# Side-chain substitutions in a minibinder against an AbiEii/AbiGii family protein

The target was a nucleotidyl transferase of the AbiEii/AbiGii toxin family from Burkholderiales, and the sequence used may represent one domain of the protein. The binding site lay on a mostly helical surface that included the C-terminal end of this sequence and mixed charged side chains with a few nonpolar ones.

Target sequence: MIKDPNVAGVELVASVLDSLMDELVLVGGCAVGLLITDMSRPPVRATGDIDLLTEVTPRSSYYEFCEELKLRGFVESDEVICRWKRGEIKLDVMTTDPQVLGFSNSWYEMAARQAERHLLPSGRSIRVISAPVFIATKLESFKSRGAGDYLHHDMEDIVTVLDGRPGICEEVRLAPLELREYVADEFEAISLDQTFDDRLDWLLGGESHRKPIVLDRLRKIIDM

The starting design was a helical minibinder of 64 residues: KEEIIEKYRQYLRDKGFSDAEFEDTYRKFEEKQADLGVDIGAISDKEFRFLLKRFVHAAIRDAQ

Backbone model:
Amino acid sequence: MIKDPNVAGVELVASVLDSLMDELVLVGGCAVGLLITDMSRPPVRATGDIDLLTEVTPRSSYYEFCEELKLRGFVESDEVICRWKRGEIKLDVMTTDPQVLGFSNSWYEMAARQAERHLLPSGRSIRVISAPVFIATKLESFKSRGAGDYLHHDMEDIVTVLDGRPGICEEVRLAPLELREYVADEFEAISLDQTFDDRLDWLLGGESHRKPIVLDRLRKIIDM
Amino acid sequence: KEEIIEKYRQYLRDKGFSDAEFEDTYRKFEEKQADLGVDIGAISDKEFRFLLKRFVHAAIRDAQ
């Protein structure tokens, strides 16, 4: 497993939620390190939040899940309706149904269907978003809340996965057609933007020698 | 699929490609899909359109 400062927090959440973890999928920035298969890559960035996706719908079932969180010591945030705190843990619980929270990601339903089991250092097995669907969720976030800013963590996470996962091109080629179309179209638009090229060294943490590798993988995804 | 092919023939024509250059591009597309084990006659129209789109976009890029 790649060096990942987020794993301790993920391990703690998985321990507290125990069997409830089987109903959840790890998404967002804390998944990045688990998606890296090239062990030569540097440690992944630390993130402040752990993002979990629940398959539980409708809204009444979501509230029943929230009661389970309270029983396990999580306290609901006053500021963000999906956010929970327990000690130093910041946990966001998302759902596939935008009517439950008033928002969602278009790719979360596929994220739940395509989730893959990952073995944590403790020996716990958790469900994690697949790498192709992860890229799609981050592209959607990059365009929306990231406002197309190439210095946003959403783009950094995409680049980290492209750099750290040699198999990503073939995985996208074999993904459902709607995901292939979205990722290829978005990557084509990004590839034509000189600002992306100018920022890529920064996104790679100054490892400029990796730039041709990332660009090659991006091109292969566009051309498949 | 015939309608999709004609759409992309016109698209390349609009980009300054001759019809002969389109025929060469389409032949290369067929060869690539065959090499990947894809039967372009058997896949859905939606997947066919996607794959041809990607190949045509690459051809325009490589010509520049």

All structures and outcomes described here came from computation, so calling a substitution advantageous or damaging reports a prediction and not a measurement. At each step, a script made one substitution in the template, meaning the best design up to that point.

In the starting model, helix 3 of the binder supplied most of the interface. Its K46, E47 and F50 gathered around target L177, with F50 also lying against target R180, E181 and A184. Further along the helix, K53, R54 and H57 faced the acidic target pair D185 and E188, while R61 reached target R219 and D223. From binder helix 2, K32 formed a hydrogen bond to the backbone of target D223.

## The salt bridges of helix 3

Step 1 introduced E47L, and the modelled interaction became much weaker. The binder's glutamate had rested against target L177 and formed a salt bridge with target R180. Leucine could in principle preserve a nonpolar contact, but it has no charge to offer an arginine. The variant could not be placed reliably on the target, so the lost ion pair was a likely explanation rather than a demonstrated one.

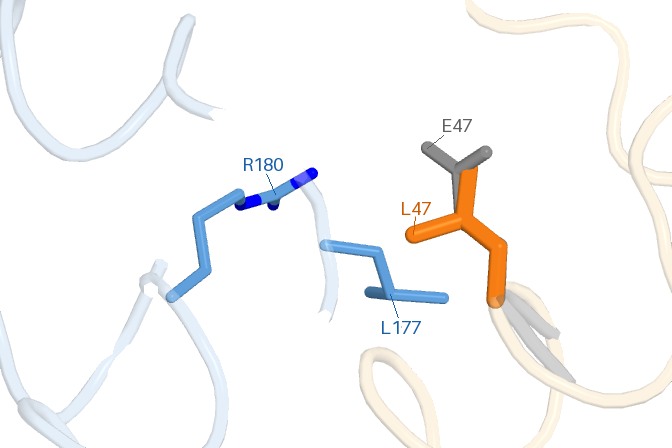
E47L is overlaid on the template's pose beside target L177 and R180, with the old side chain in gray, the new one in orange and target residues in blue. Dashes in these pictures mark polar contacts in a single prediction; the discussion ignores those that don't recur across predictions.

In step 2, R54F was predicted to be severely damaging. Binder R54 had paired with both D185 and E188 of the target, an arrangement that suits the broad, positively charged guanidinium group. A phenyl ring is also large and flat, but would leave both carboxylates without this partner. No dependable binding geometry emerged, and arginine was retained.

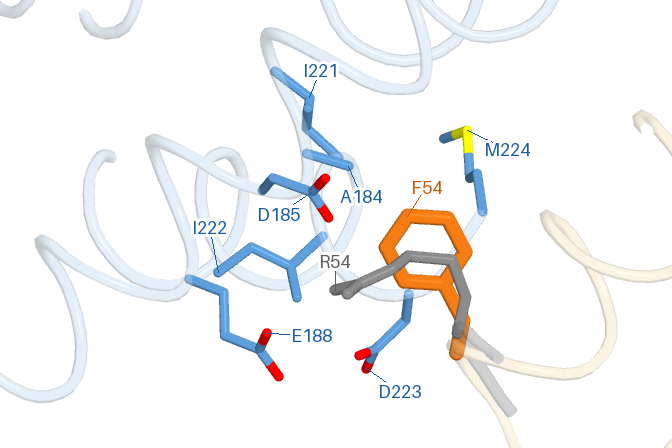
R54F is superimposed on the template's pose, with target residues including A184, D185, E188 and I222.

R61Y, in step 3, was expected to reduce affinity sharply. Binder R61 had occupied a mixed environment, lying against the similarly charged target R219 while forming a salt bridge with target D223. Tyrosine removed the repulsion and the attraction together, and the binder's placement became uncertain. This suggested that the pairing with D223 outweighed the cost of the neighboring positive charge, although a poor fit of the ring could also have contributed.

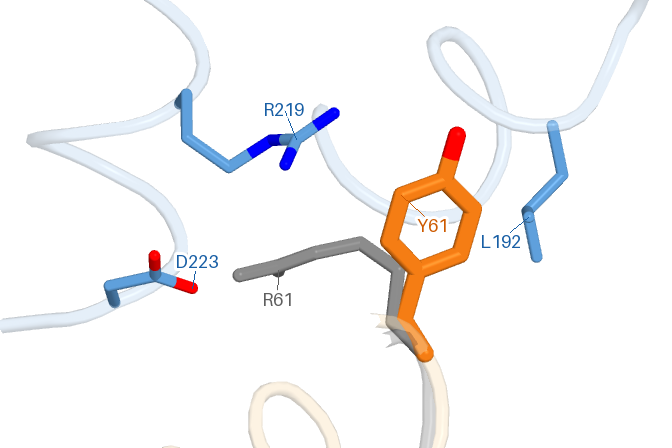
R61Y is shown in the template's pose near target L192, R219 and D223.

## The patch around target L177 and R173

Step 4 made the charge reversal K46E in helix 3, and the modelled interaction grew stronger. Both lysine and glutamate leaned on target L177, so the direct partner was unchanged. Elsewhere, binder K53 gained a salt bridge with target E181, while binder E47 lost its contact with L177. A negative charge at position 46 may have helped the helix settle against this charged surface, although the residue made no salt bridge to the target itself. K46E was carried forward.

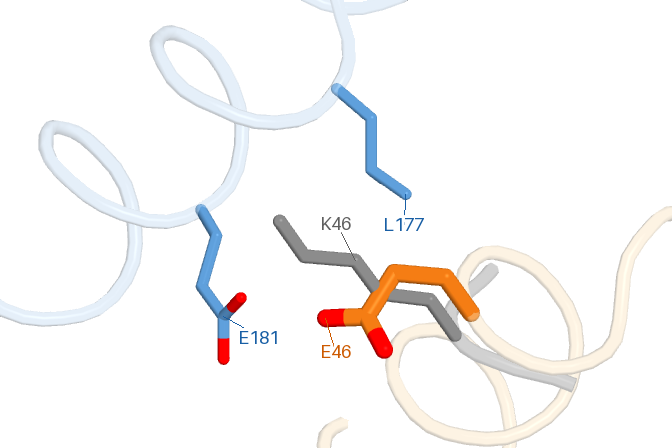
K46E is shown with target L177 and E181.

At step 5, L36Y in helix 2 was predicted to be tolerated, with no clear gain or loss. The leucine had made no consistent contact with the target. The longer tyrosine reached target R173, and binder E47 recovered its contact with target L177. These additions did not amount to a better design, and the template kept L36.

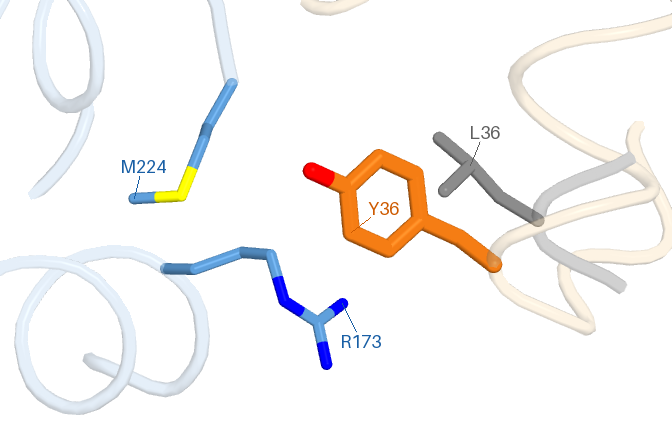
L36Y is shown with target R173 and M224.

## Interface and neighboring positions along helix 3

With R54G in step 6, the modelled interaction weakened greatly. In this template, binder R54 bridged target D185 and E188, touched target I222 and donated a hydrogen bond to its backbone. One side chain thus joined two segments of the target. Glycine removed all of these possibilities and, being a poor helix former, may also have loosened helix 3. The prediction gave no trustworthy arrangement of the complex.

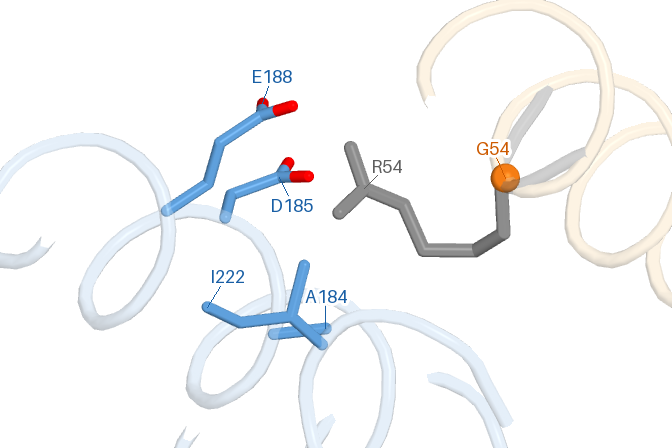
R54G is laid over the template's pose beside target A184, D185, E188 and I222.

Step 7 changed the adjacent residue through F55Q, which was predicted to be advantageous. Neither phenylalanine nor glutamine maintained a contact with the target, so the interface contacts did not explain the result. An indirect effect of the polar, helix-compatible glutamine on the binder's own structure was one possibility. The template now carried K46E+F55Q.

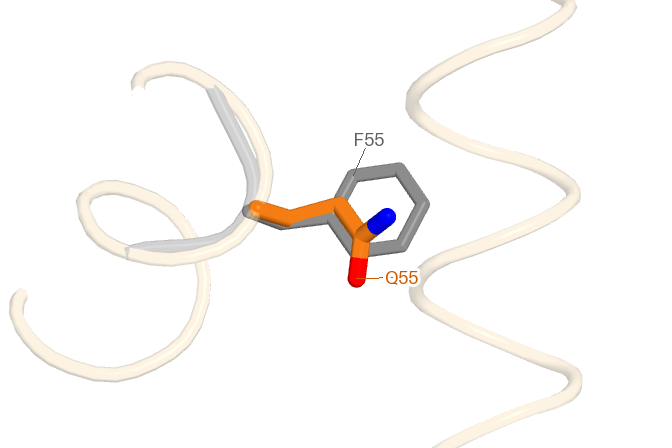
F55Q is shown on the binder, with no target residue near enough to be drawn.

Step 8, E46K, restored the original lysine and was expected to reduce affinity. Position 46 again stayed against target L177, and binder L36 picked up a contact with target R173, which did not compensate. Together with step 4, this showed a predicted preference for glutamate over lysine whether position 55 held phenylalanine or glutamine. Charge seemed a more likely cause than packing, and E46 stayed.

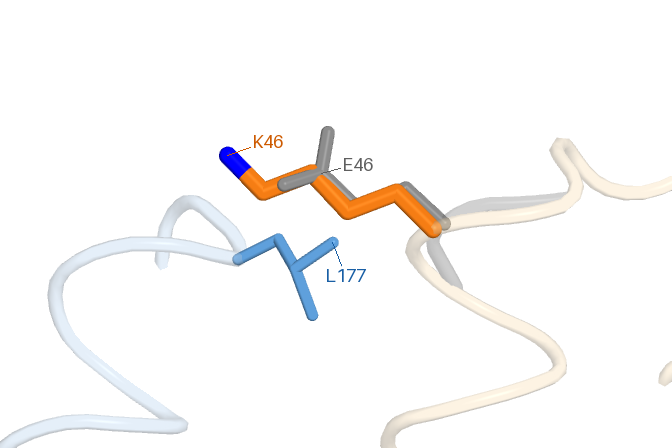
E46K is shown next to target L177.

## Hydrogen bonds to target D223 and E188

In step 9, K32L made the modelled interaction far weaker. From helix 2, the lysine had donated a hydrogen bond to the backbone of target D223 and lain alongside target M224. Lysine can do both because its amino group sits at the end of a flexible hydrocarbon chain. Leucine is shorter and has no side-chain donor. The variant lacked a well-defined position on the target, consistent with K32 helping to tether helix 2 to the target's C-terminus.

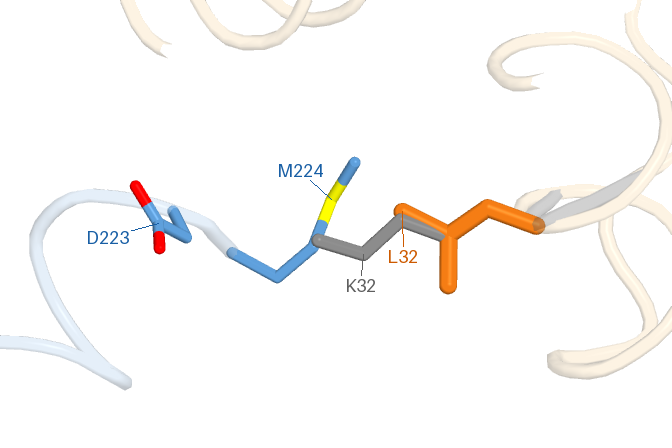
K32L is overlaid on the template's pose near target D223 and M224.

H57Y followed in step 10 and was predicted to be strongly damaging. The histidine in binder helix 3 had both rested on target E188 and formed a hydrogen bond with it, whereas tyrosine only grazed that residue. Although tyrosine can donate a hydrogen bond, its hydroxyl lies further from the backbone than the nitrogens of histidine. The smaller ring probably placed its donor at a more suitable distance.

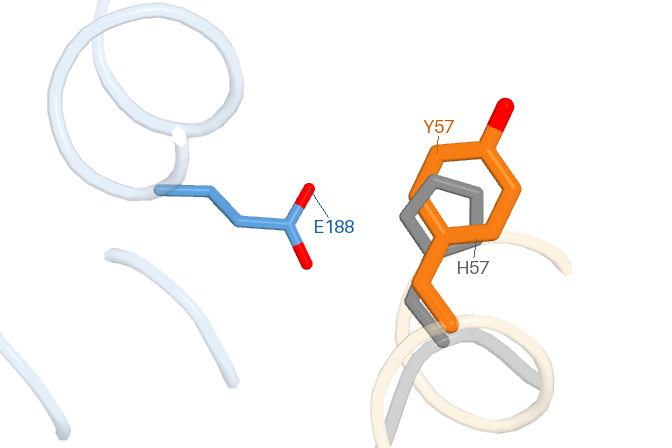
H57Y is shown facing target E188.

## The surface spanning target R173, R180 and M224

Step 11 applied L36Y to the K46E+F55Q template, where it was expected to enhance affinity greatly. Binder L36 had made only a glancing contact with target M224, while Y36 lay against target R173, a reasonable pairing because an aromatic ring offers arginine a broad surface. Binder Q33 also gained a hydrogen bond to the backbone of M224, and binder F50 came into contact with that same target residue.

The tyrosine had also reached R173 in step 5, without a clear benefit. The two templates differed only by F55Q, so the value of Y36 appeared to depend on position 55, perhaps through a seating of the helices that engaged M224 more fully. A substitution that was neutral in one background could therefore matter in another. The template became L36Y+K46E+F55Q.

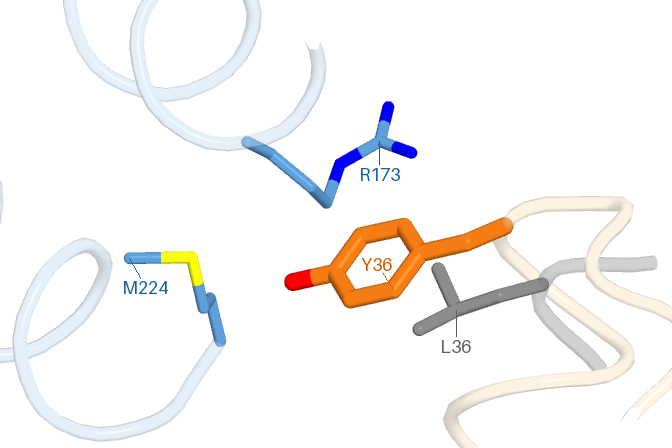
L36Y is shown beside target R173 and M224.

At step 12, E47Q weakened the modelled interaction markedly. Glutamine has nearly the shape of glutamate but no charge, and it lost the salt bridge to target R180 while scarcely reaching target L177. Binder Q33, F50 and L51 all lost their contacts with target M224, and a new salt bridge between binder R61 and target E188 did not make up the difference. The ion pair at position 47 seemed to help align the wider interface.

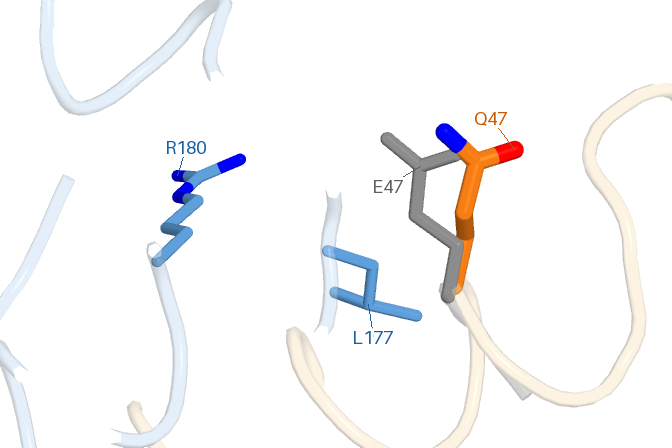
E47Q is shown with target L177 and R180.

L51F, made in helix 3 at step 13, was predicted to be highly damaging. The leucine had nestled against target M224, but phenylalanine lay against target R180 instead. Binder E47 lost its salt bridge to that arginine, and binder Q33 and F50 lost their contacts with M224. The larger, rigid ring apparently disturbed its neighbors, even though the position remained hydrophobic.

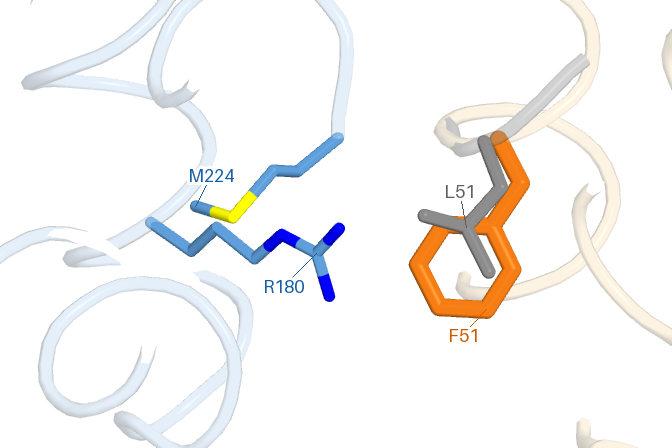
L51F is shown with target R180 and M224.

## Charged partners and the binder surface beyond them

Step 14 introduced E47D, which was expected to reduce affinity steeply. Aspartate kept the negative charge but shortened the side chain by one methylene group, and no reliable complex was obtained. The glutamate had both touched target L177 and paired with target R180, probably needing its full length to do so. Read alongside E47Q, the result implied that neither charge nor shape was sufficient alone.

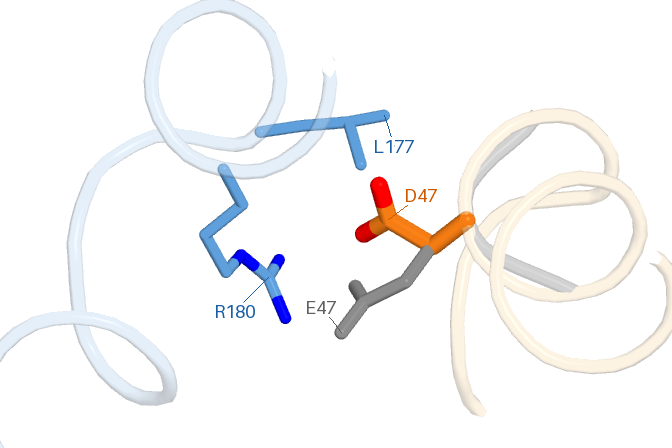
E47D is superimposed on the template's pose with target L177 and R180.

After R54I in step 15, the modelled interaction was much weaker. The binder's arginine had contacted target A184, formed salt bridges with D185 and E188, and bonded to the backbone of I222. Isoleucine is short, branched and nonpolar, so it could reproduce none of the polar interactions, and the binding mode was left unresolved. Aromatic, minimal and aliphatic replacements had all fared badly, pointing to a need for arginine's charge and reach.

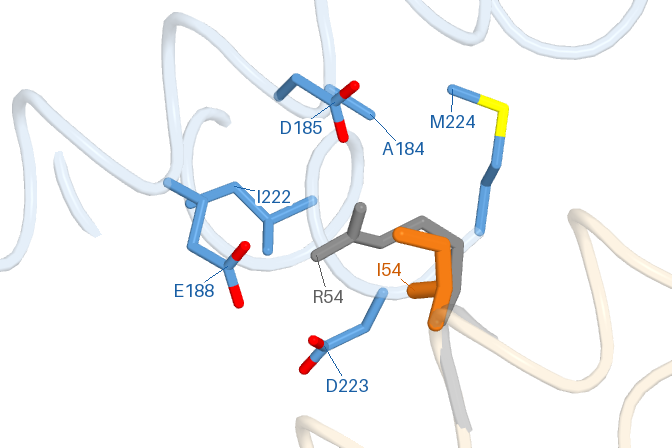
R54I is placed in the template's pose among target residues including A184, D185, E188 and I222.

In step 16, E47Y was predicted to be damaging. Tyrosine preserved the contact with target L177 and replaced the salt bridge to target R180 with a hydrogen bond. As with E47Q, binder Q33, F50 and L51 parted from target M224, while binder R61 gained a salt bridge to target E188. Keeping both local partners may explain why the penalty was milder than for the other replacements of E47, but glutamate remained preferred.

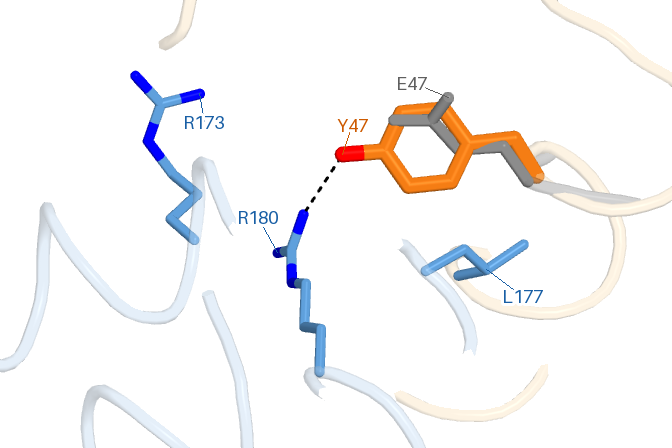
E47Y is shown with target R173, L177 and R180.

Step 17 made A20E in helix 2 and left the modelled interaction essentially unchanged. Neither residue had a persistent contact with the target, so the added charge presumably had little to attract or repel across the interface. The substitution was not carried forward.

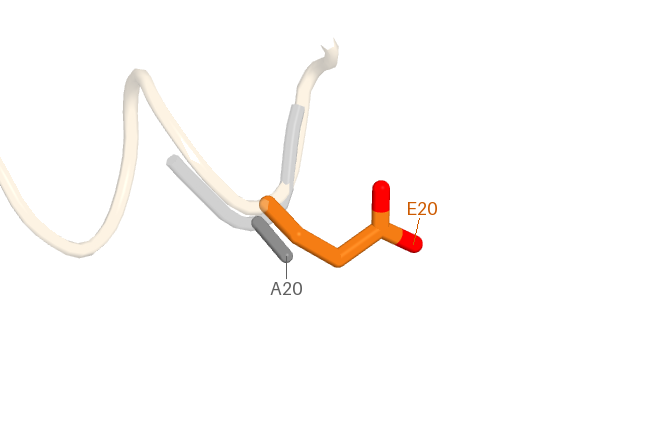
A20E is shown on the binder, with no target residue close enough to appear.

## The assembled interface

The best design carried L36Y+K46E+F55Q, and its modelled interaction was far stronger than that of the starting design. Its interface was predicted with confidence.

Final sequence: KEEIIEKYRQYLRDKGFSDAEFEDTYRKFEEKQADYGVDIGAISDEEFRFLLKRQVHAAIRDAQ

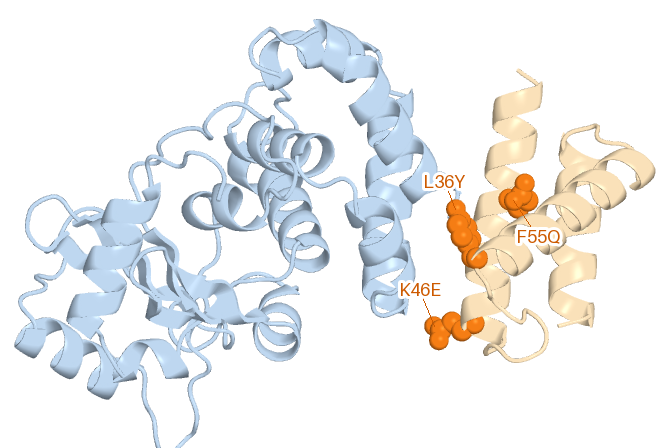
The whole final complex is shown with the target in pale blue, the binder in pale orange and the side chains of L36Y+K46E+F55Q as orange spheres.

The predictions favored a binder whose helix 3 matched the target's charges with side chains of suitable length. Binder E47 paired with target R180, while binder R49, K53 and R54 covered the acidic stretch of target E181, D185 and E188. Binder H57 added a hydrogen bond to E188, and binder R61 paired with target D223. Among these polar contacts, the ring of binder F50 spread across target L177, R180, E181, A184 and M224, with binder L51 also meeting M224.

On helix 2, the favored design used K32 and Q33 to bond to the target's C-terminal backbone and Y36 to cover target R173. Tyrosine was advantageous there only once binder position 55 held glutamine, and position 46 favored glutamate over lysine. The predictions argued against shortening or neutralizing binder E47, placing the tested uncharged residues at binder positions 32, 54 or 61, and enlarging binder L51 to phenylalanine or H57 to tyrosine.